# Side-chain swaps in a minibinder against YijO

The target is the AraC/XylS-type helix-turn-helix domain of YijO, an uncharacterized transcriptional regulator from Escherichia coli. The site spans helices and adjoining loops, with a mixture of charged, polar and nonpolar side chains.

Target sequence: EAIRDYIDERYASALTRESVAQAFYISPNYLSHLFQKTGAIGFNEYLNHTRLEHAKTLLKGYDLKVKEVAHACGFVDSNYFCRLFRKNTERSPSEYRRQ

Starting binder, 94 residues: SKELEKKAKKFAKENAEEIAKLLKEFLKKVIASKEEVKNPLDLKEMFIEYFVNNSSKELDKEEAKENLRIAFTKFSPSVMPLAYILVQRAKAAQ

Structure prediction before any mutation:
């Protein structure tokens, strides 16, 4: 879907349901409908998943600080990043890197 | 689409040396600059503009930009995030 490709390209920027909907000339509610219809997960879940997958690659491949990885993946708050990362992977970012 | 991805992959392979050369030049300039880079997407768009304006190869500029966007999104997704981190480290050391 073109919307998912847009998110995949721009995940590191400040994306919101509203800004993405505006870019496609649709309402935020219609955007939410499209995600439910086609993907079974919501906009925020897709964005967070995309950001976390990139974070995993950076953590495994390079000697980078957790805060640096969070910011490069579009997370403003590194504490939130760590909580979400652990929820998704059952590991902290530091633990994930050591695997 | 898969046809666009195949085209972008071919473009990246055929231009790999030029991309690497210009990226190194570009990052040096960004590090020396006083302008702040907001995020890896910002850095990517700046580099894509730099590439099409500074490549020694004869290129369709809009086609080259599209190919680079796809390549950095689908085939080399860690390059710009890593470059962004390295730029931020270098600027902080100044």
């Amino acid at each position: 879907e073109a919307i998912r490709d847009y998110i995949d390209e721009r995940y590191a920027s400040a994306l919101t349901r509203e800004s993405v909907a505006q870019a496609f000339y649709i309402s935020p509610n219609y955007l939410s409908h499209l995600f439910q219809k086609t993907g079974a997960i919501g906009f925020n879940e897709y964005l967070n998943h995309t950001r976390l997958e990139h974070a995993k690659t950076l953590l495994k491949g390079y000697d980078l600080k957790v805060k640096e990885v969070a910011h490069a993946c579009g997370f403003v708050d590194s504490n939130y990043f760590c909580r979400l990362f652990r929820k998704n992977t059952e590991r902290s970012p530091s633990e994930y890197r050591r695997q | 689409s898969k046809e666009l991805e195949k085209k972008a992959k071919k473009f990246a392979k055929e231009n790999a040396e030029e991309i690497a050369k210009l990226l190194k030049e570009f990052l040096k300039k960004v590090i020396a600059s006083k302008e702040e880079v907001k995020n890896p997407l910002d850095l990517k768009e700046m580099f894509i503009e730099y590439f099409v304006n500074n490549s020694s190869k004869e290129l369709d500029k809009e086609e080259a930009k599209e190919n680079l966007r796809i390549a950095f999104t689908k085939f080399s997704p860690s390059v710009m995030p890593l470059a962004y981190i390295l730029v931020q480290r270098a600027k902080a050391a100044q």

All structures and binding outcomes here are computed predictions, not measurements. Each step applies one or more swaps to the working design, the best variant so far, and is judged against it.

## Step 1: Asn39Leu + Ile85His

Asn39Leu + Ile85His is predicted to impair binding severely. In the starting binder, loop residue Asn39 touches target Ser13, while Ile85 in helix 4 lies against target Leu64, Glu68 and Ala72. The variant cannot be placed reliably. Polar histidine may suit that largely nonpolar patch poorly, but either swap could be responsible.

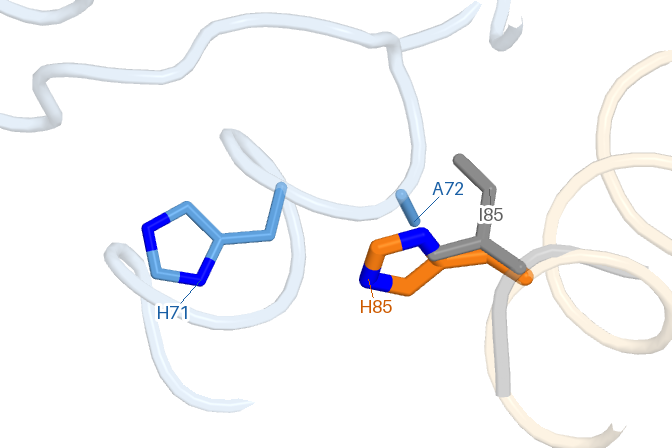
Ile85His near target His71 and Ala72 (blue), with the old side chain gray, the new one orange and the old binder laid onto the new pose. In every panel, a dashed line is a polar contact in that particular model; the description keeps to bonds found in a majority of the models.

## Step 2: Tyr84Trp

Tyr84Trp comes out slightly ahead in the prediction and enters the working design. Tyrosine at this helix 4 position rests on target Ala72. The larger tryptophan also reaches target His71, which may explain the small gain.

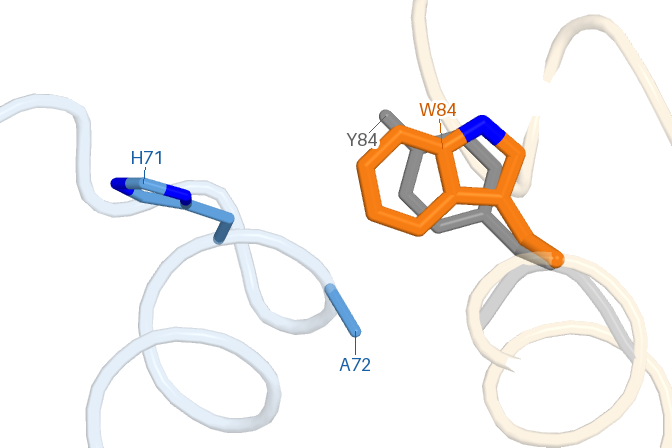
Tyr84Trp beside target His71 and Ala72.

## Step 3: Leu41Gln + Thr73Asn

The calculation strongly disfavors Leu41Gln + Thr73Asn. Leu41 in binder helix 2 lies against target Arg10, which glutamine only grazes. In helix 3, Asn73 trades threonine's packing against target Asp8 and Glu9 for a hydrogen bond to Glu9. Binder Lys74 also loses its salt bridge to target Asp5. Poorer packing is a plausible cause, though the swaps cannot be separated.

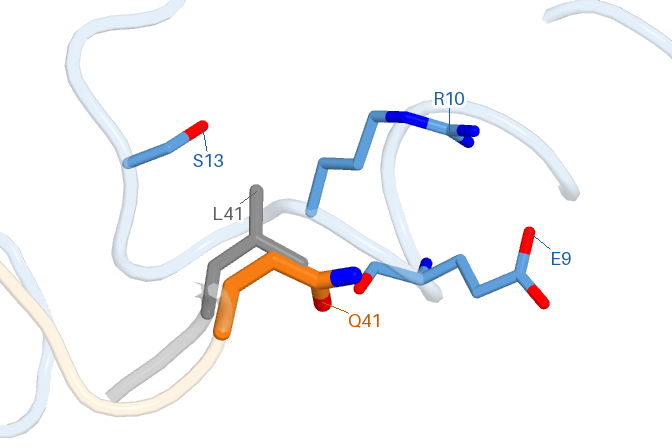
Leu41Gln beside target Glu9, Arg10 and Ser13.

## Step 4: Leu41Glu

Leu41Glu alone brings a large predicted loss. Leucine's contact with target Arg10 gives way to an uncertain binding arrangement. Although glutamate could in principle pair with arginine, this position appears to need a broader nonpolar surface.

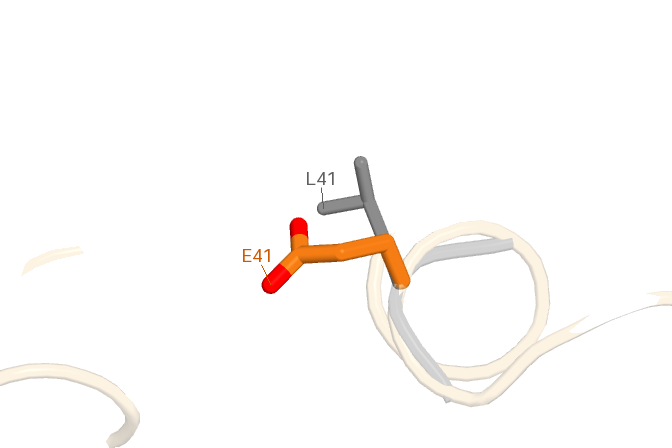
Leu41Glu, with the old binder laid onto the new pose and no target residue close enough to draw.

## Step 5: Pro40Phe + Trp84Tyr

Pro40Phe + Trp84Tyr falls far behind in the prediction. Pro40 in binder helix 2 touches target Ala12 and Ala72, whereas phenylalanine meets target Tyr11 and Ala12. Binder Tyr84 gives up target His71. Since step 2 shows only a slight difference at position 84, the bulky Phe40 probably causes most of the loss.

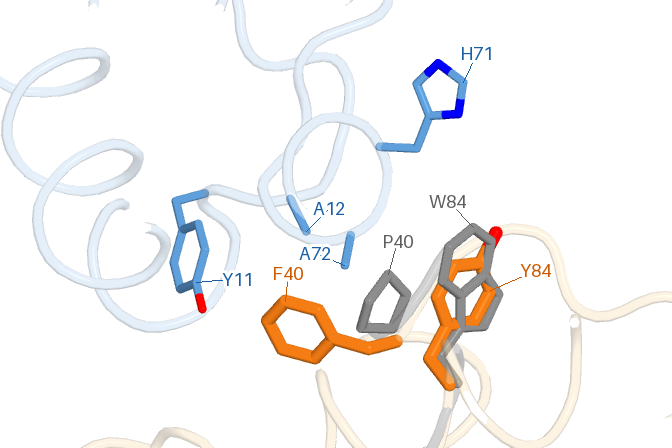
Pro40Phe + Trp84Tyr with target Tyr11, Ala12, His71 and Ala72.

## Step 6: Leu82Val + Arg89Trp

Leu82Val + Arg89Trp, both in helix 4, is predicted to be very harmful. The shorter valine keeps target Tyr62 but loses Leu64. Tryptophan packs against target Leu64 and Glu68 and hydrogen-bonds to the latter, but forfeits arginine's salt bridge to Glu68 and hydrogen bond to the target Asp63 backbone. Lost packing, lost charge pairing or both may matter.

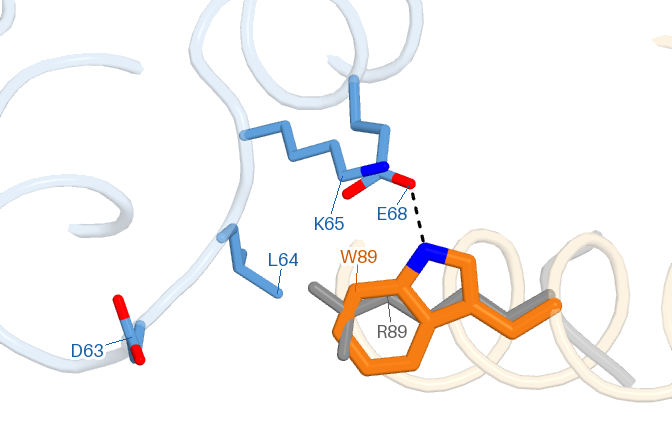
Arg89Trp among target Asp63, Leu64, Lys65 and Glu68.

## Step 7: Lys13Glu + Pro40Ala

Lys13Glu + Pro40Ala gives a slight predicted loss. Binder position 13, in helix 1, has no lasting target contact with either side chain. Alanine only brushes target Ala12 and Ala72, and binder Pro81 loses target Leu58. Looser packing could explain the result, although the charge reversal may contribute.

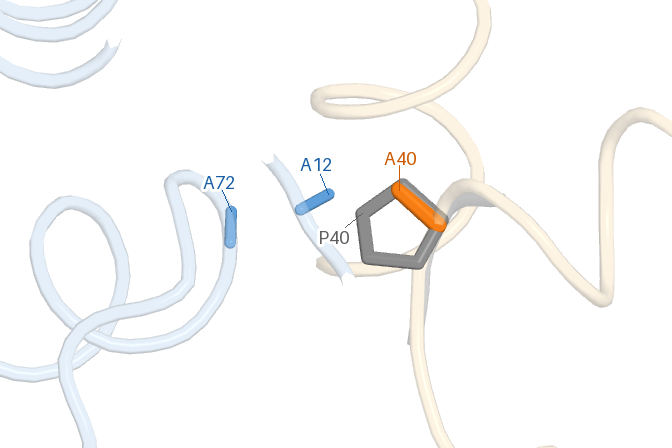
Pro40Ala beside target Ala12 and Ala72.

## Step 8: Ala20Glu

Ala20Glu is predicted to be harmless, but offers no advantage and is not kept. Neither residue at this helix 1 position engages the target steadily. A salt bridge appears elsewhere, between binder Lys44 and target Glu9, without evident benefit.

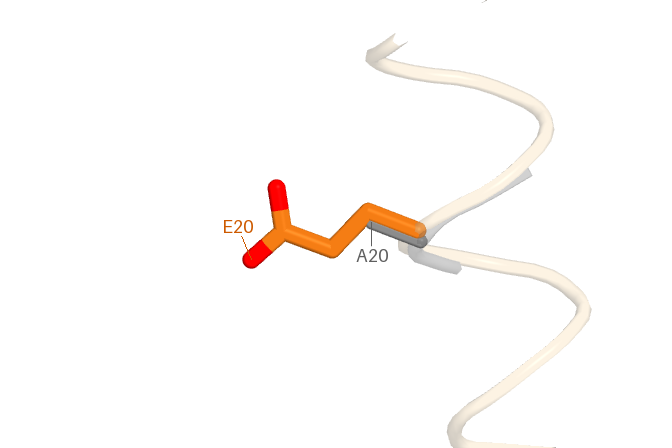
Ala20Glu, with no target residue near enough to draw.

## Step 9: Ser78Asp + Leu86Glu

Ser78Asp + Leu86Glu is predicted to improve binding, and both helix 4 swaps are carried forward. Serine merely skims target Thr57, Leu58 and Tyr62, whereas aspartate settles against Leu58 and Tyr62 and hydrogen-bonds to the tyrosine. A carboxylate is a good acceptor for a tyrosine hydroxyl, and binder position 86 makes no persistent contact before or after. Asp78 is thus the likelier contributor, though it is not tested alone.

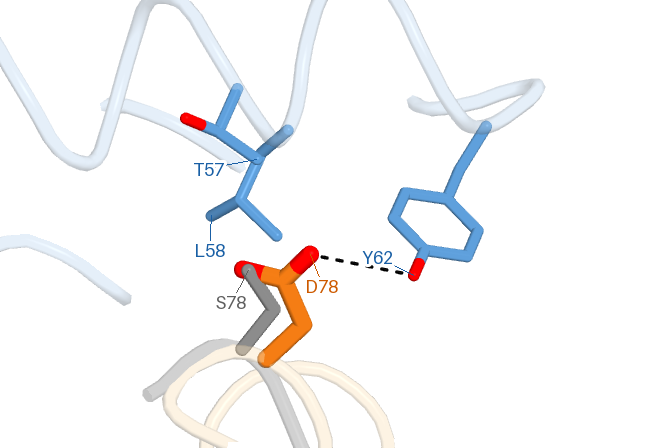
Ser78Asp beside target Thr57, Leu58 and Tyr62.

## Step 10: Thr73Asp

Thr73Asp leaves the prediction about level and is set aside. In the working design, threonine only lightly touches target Asp8 and Glu9. Aspartate puts a negative charge near Glu9, yet the expected repulsion carries no clear cost.

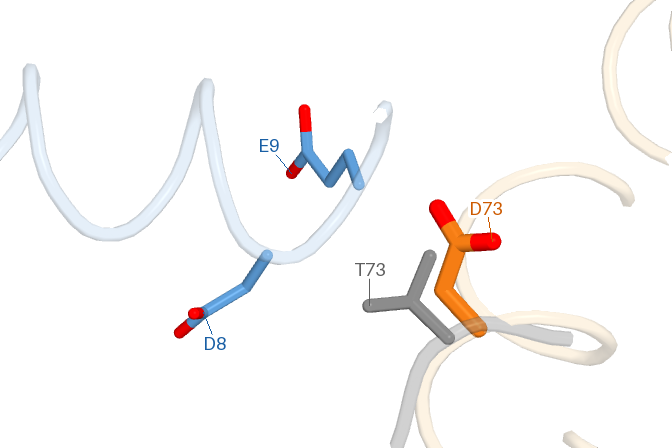
Thr73Asp near target Asp8 and Glu9.

## Step 11: Trp84Val

Trp84Val is heavily disfavored by the calculation. Tryptophan covers target His71 and Ala72, while valine holds no stable contact. Gains elsewhere, including a salt bridge from binder Lys74 to target Asp8, do not compensate. The position seems to need the reach of an aromatic ring.

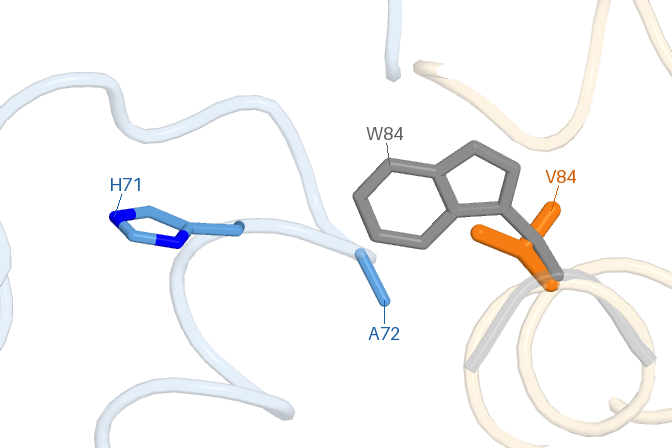
Trp84Val with target His71 and Ala72.

## Step 12: Leu41Tyr + Trp84Tyr

Leu41Tyr + Trp84Tyr yields a predicted gain and becomes the working design. Where leucine meets only target Arg10, Tyr41 spreads over Glu9, Arg10 and Ser13 and hydrogen-bonds to Arg10. Binder Arg69 also gains contact with target Glu9, while binder Tyr84 keeps target Ala72 but loses His71. Because Tyr84 trails slightly in step 2, the benefit probably comes from Tyr41, which combines a packing surface with a polar tip.

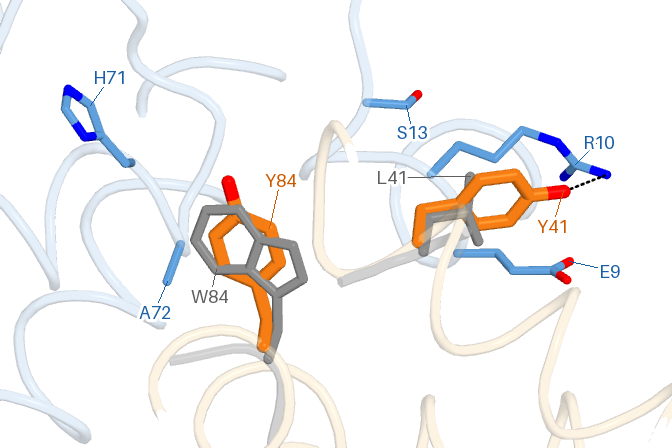
Leu41Tyr + Trp84Tyr with target Glu9, Arg10, Ser13, His71 and Ala72.

## Step 13: Tyr41Asn + Asp78Asn

A large predicted loss follows Tyr41Asn + Asp78Asn. The old side chains pack against and hydrogen-bond to target Arg10 and Tyr62, respectively, but the variant has no dependable placement. Removing the ring fits the earlier losses at position 41, though removing aspartate's charge may also count.

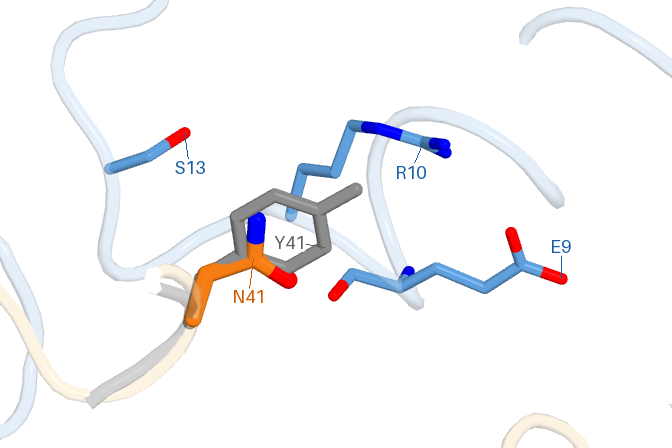
Tyr41Asn near target Glu9, Arg10 and Ser13.

## Step 14: Pro40Ala + Tyr84Trp

Pro40Ala + Tyr84Trp comes out about even in the prediction, so the working design stands. Alanine loosens the contact with target Ala12 and Ala72, while tryptophan adds target His71. A small loss and a small gain may cancel, as steps 7 and 2 suggest.

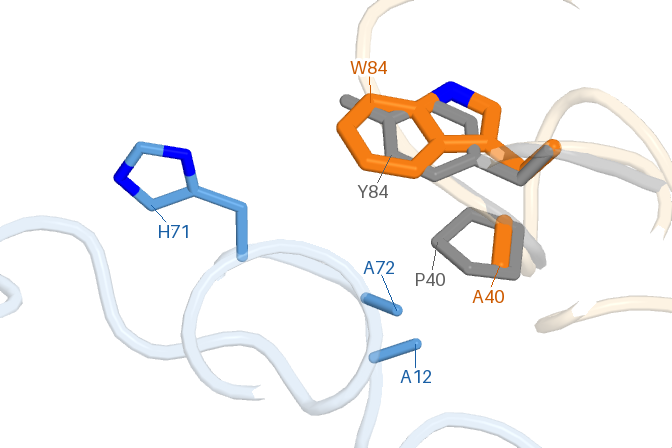
Pro40Ala + Tyr84Trp with target Ala12, His71 and Ala72.

## Step 15: Pro40Trp + Leu82Ile

Pro40Trp + Leu82Ile is predicted to impair binding greatly. Tryptophan adds contact with target Tyr11 and a hydrogen bond to the target Ala72 backbone, and isoleucine retains leucine's partners, target Leu58, Tyr62 and Leu64. However, binder Asn39 loses target Ala12 and Ser13, and binder Tyr41 also loses Ser13. The large ring may displace its neighbors, although an effect of isoleucine's branching cannot be excluded.

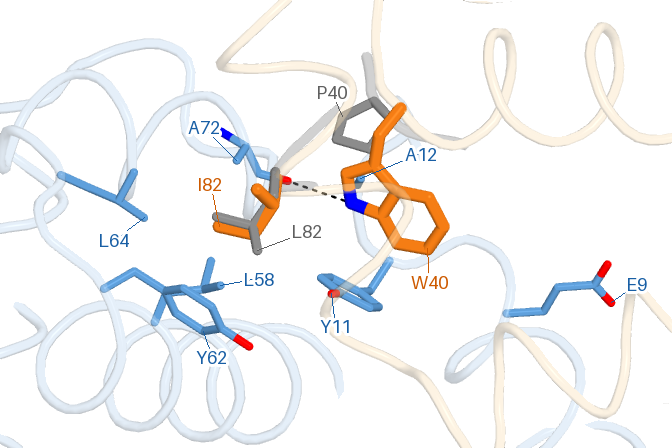
Pro40Trp + Leu82Ile with target residues including Tyr11, Ala12, Leu58, Tyr62, Leu64 and Ala72.

## Step 16: Glu66Arg

The calculation is essentially indifferent to Glu66Arg, which is not retained. This helix 3 position has no sustained target contact with either charge, probably explaining its tolerance.

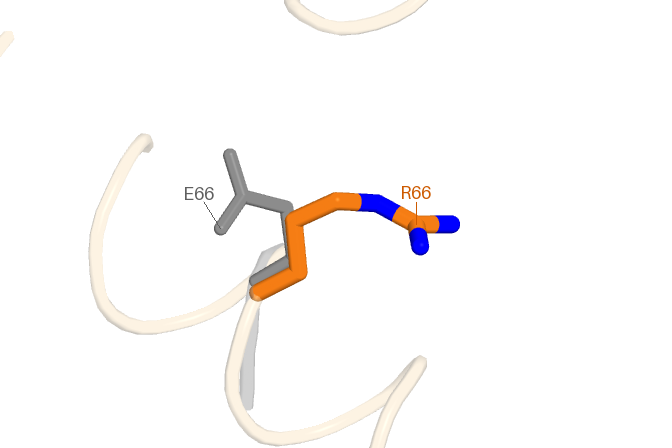
Glu66Arg, with no target residue close enough to show.

## Step 17: Pro40Val + Glu45His

Pro40Val + Glu45His is predicted to be neutral and is not adopted. Valine preserves proline's packing against target Ala12 and Ala72. Histidine, also in helix 2, removes a negative charge near target Glu9. Meanwhile, binder Lys44 exchanges its salt bridge to Glu9 for a backbone hydrogen bond, and binder Arg69 loses contact with Glu9. These changes may offset one another.

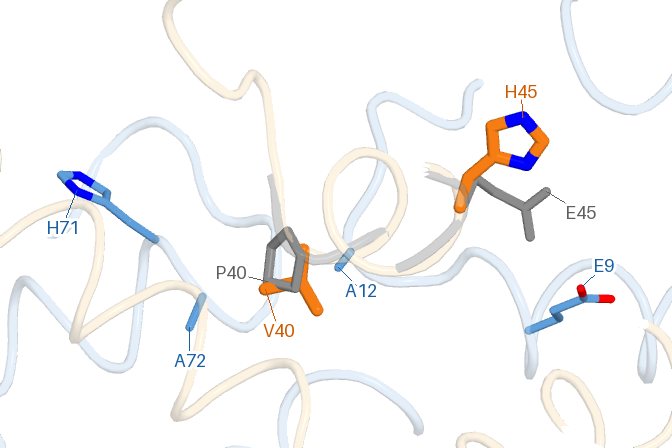
Pro40Val + Glu45His with target Glu9, Ala12, His71 and Ala72.

## The final design and what the target favors

The best variant is that of step 12, far ahead of the start in the prediction. It differs from the start by Leu41Tyr + Ser78Asp + Leu86Glu.

Final sequence: SKELEKKAKKFAKENAEEIAKLLKEFLKKVIASKEEVKNPYDLKEMFIEYFVNNSSKELDKEEAKENLRIAFTKFSPDVMPLAYIEVQRAKAAQ

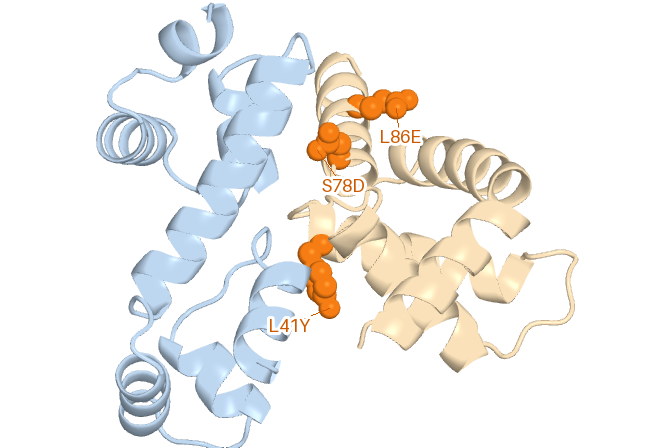
The final complex, with the target pale blue, the binder pale orange and the changed side chains Tyr41, Asp78 and Glu86 as orange spheres.

In binder helix 2, the predictions favor a compact proline or valine at position 40, against target Ala12 and Ala72. Position 41 does best with a substantial packing surface for target Arg10, especially tyrosine, which adds a hydrogen bond.

In binder helix 4, they favor an aromatic residue at 84 over target Ala72, with tryptophan slightly ahead of tyrosine when compared alone. Evidence from paired swaps supports aspartate at 78 beside target Tyr62, nonpolar Leu82 and Ile85 around target Leu64, and arginine at 89 to pair with target Glu68.

The predictions argue against large rings at binder position 40, glutamate, glutamine or asparagine at 41, and a side chain as short as valine at 84. Charge changes at positions 20, 66 and 73 make little computed difference, so a close fit at the main contacts appears to matter more than charge around their edges.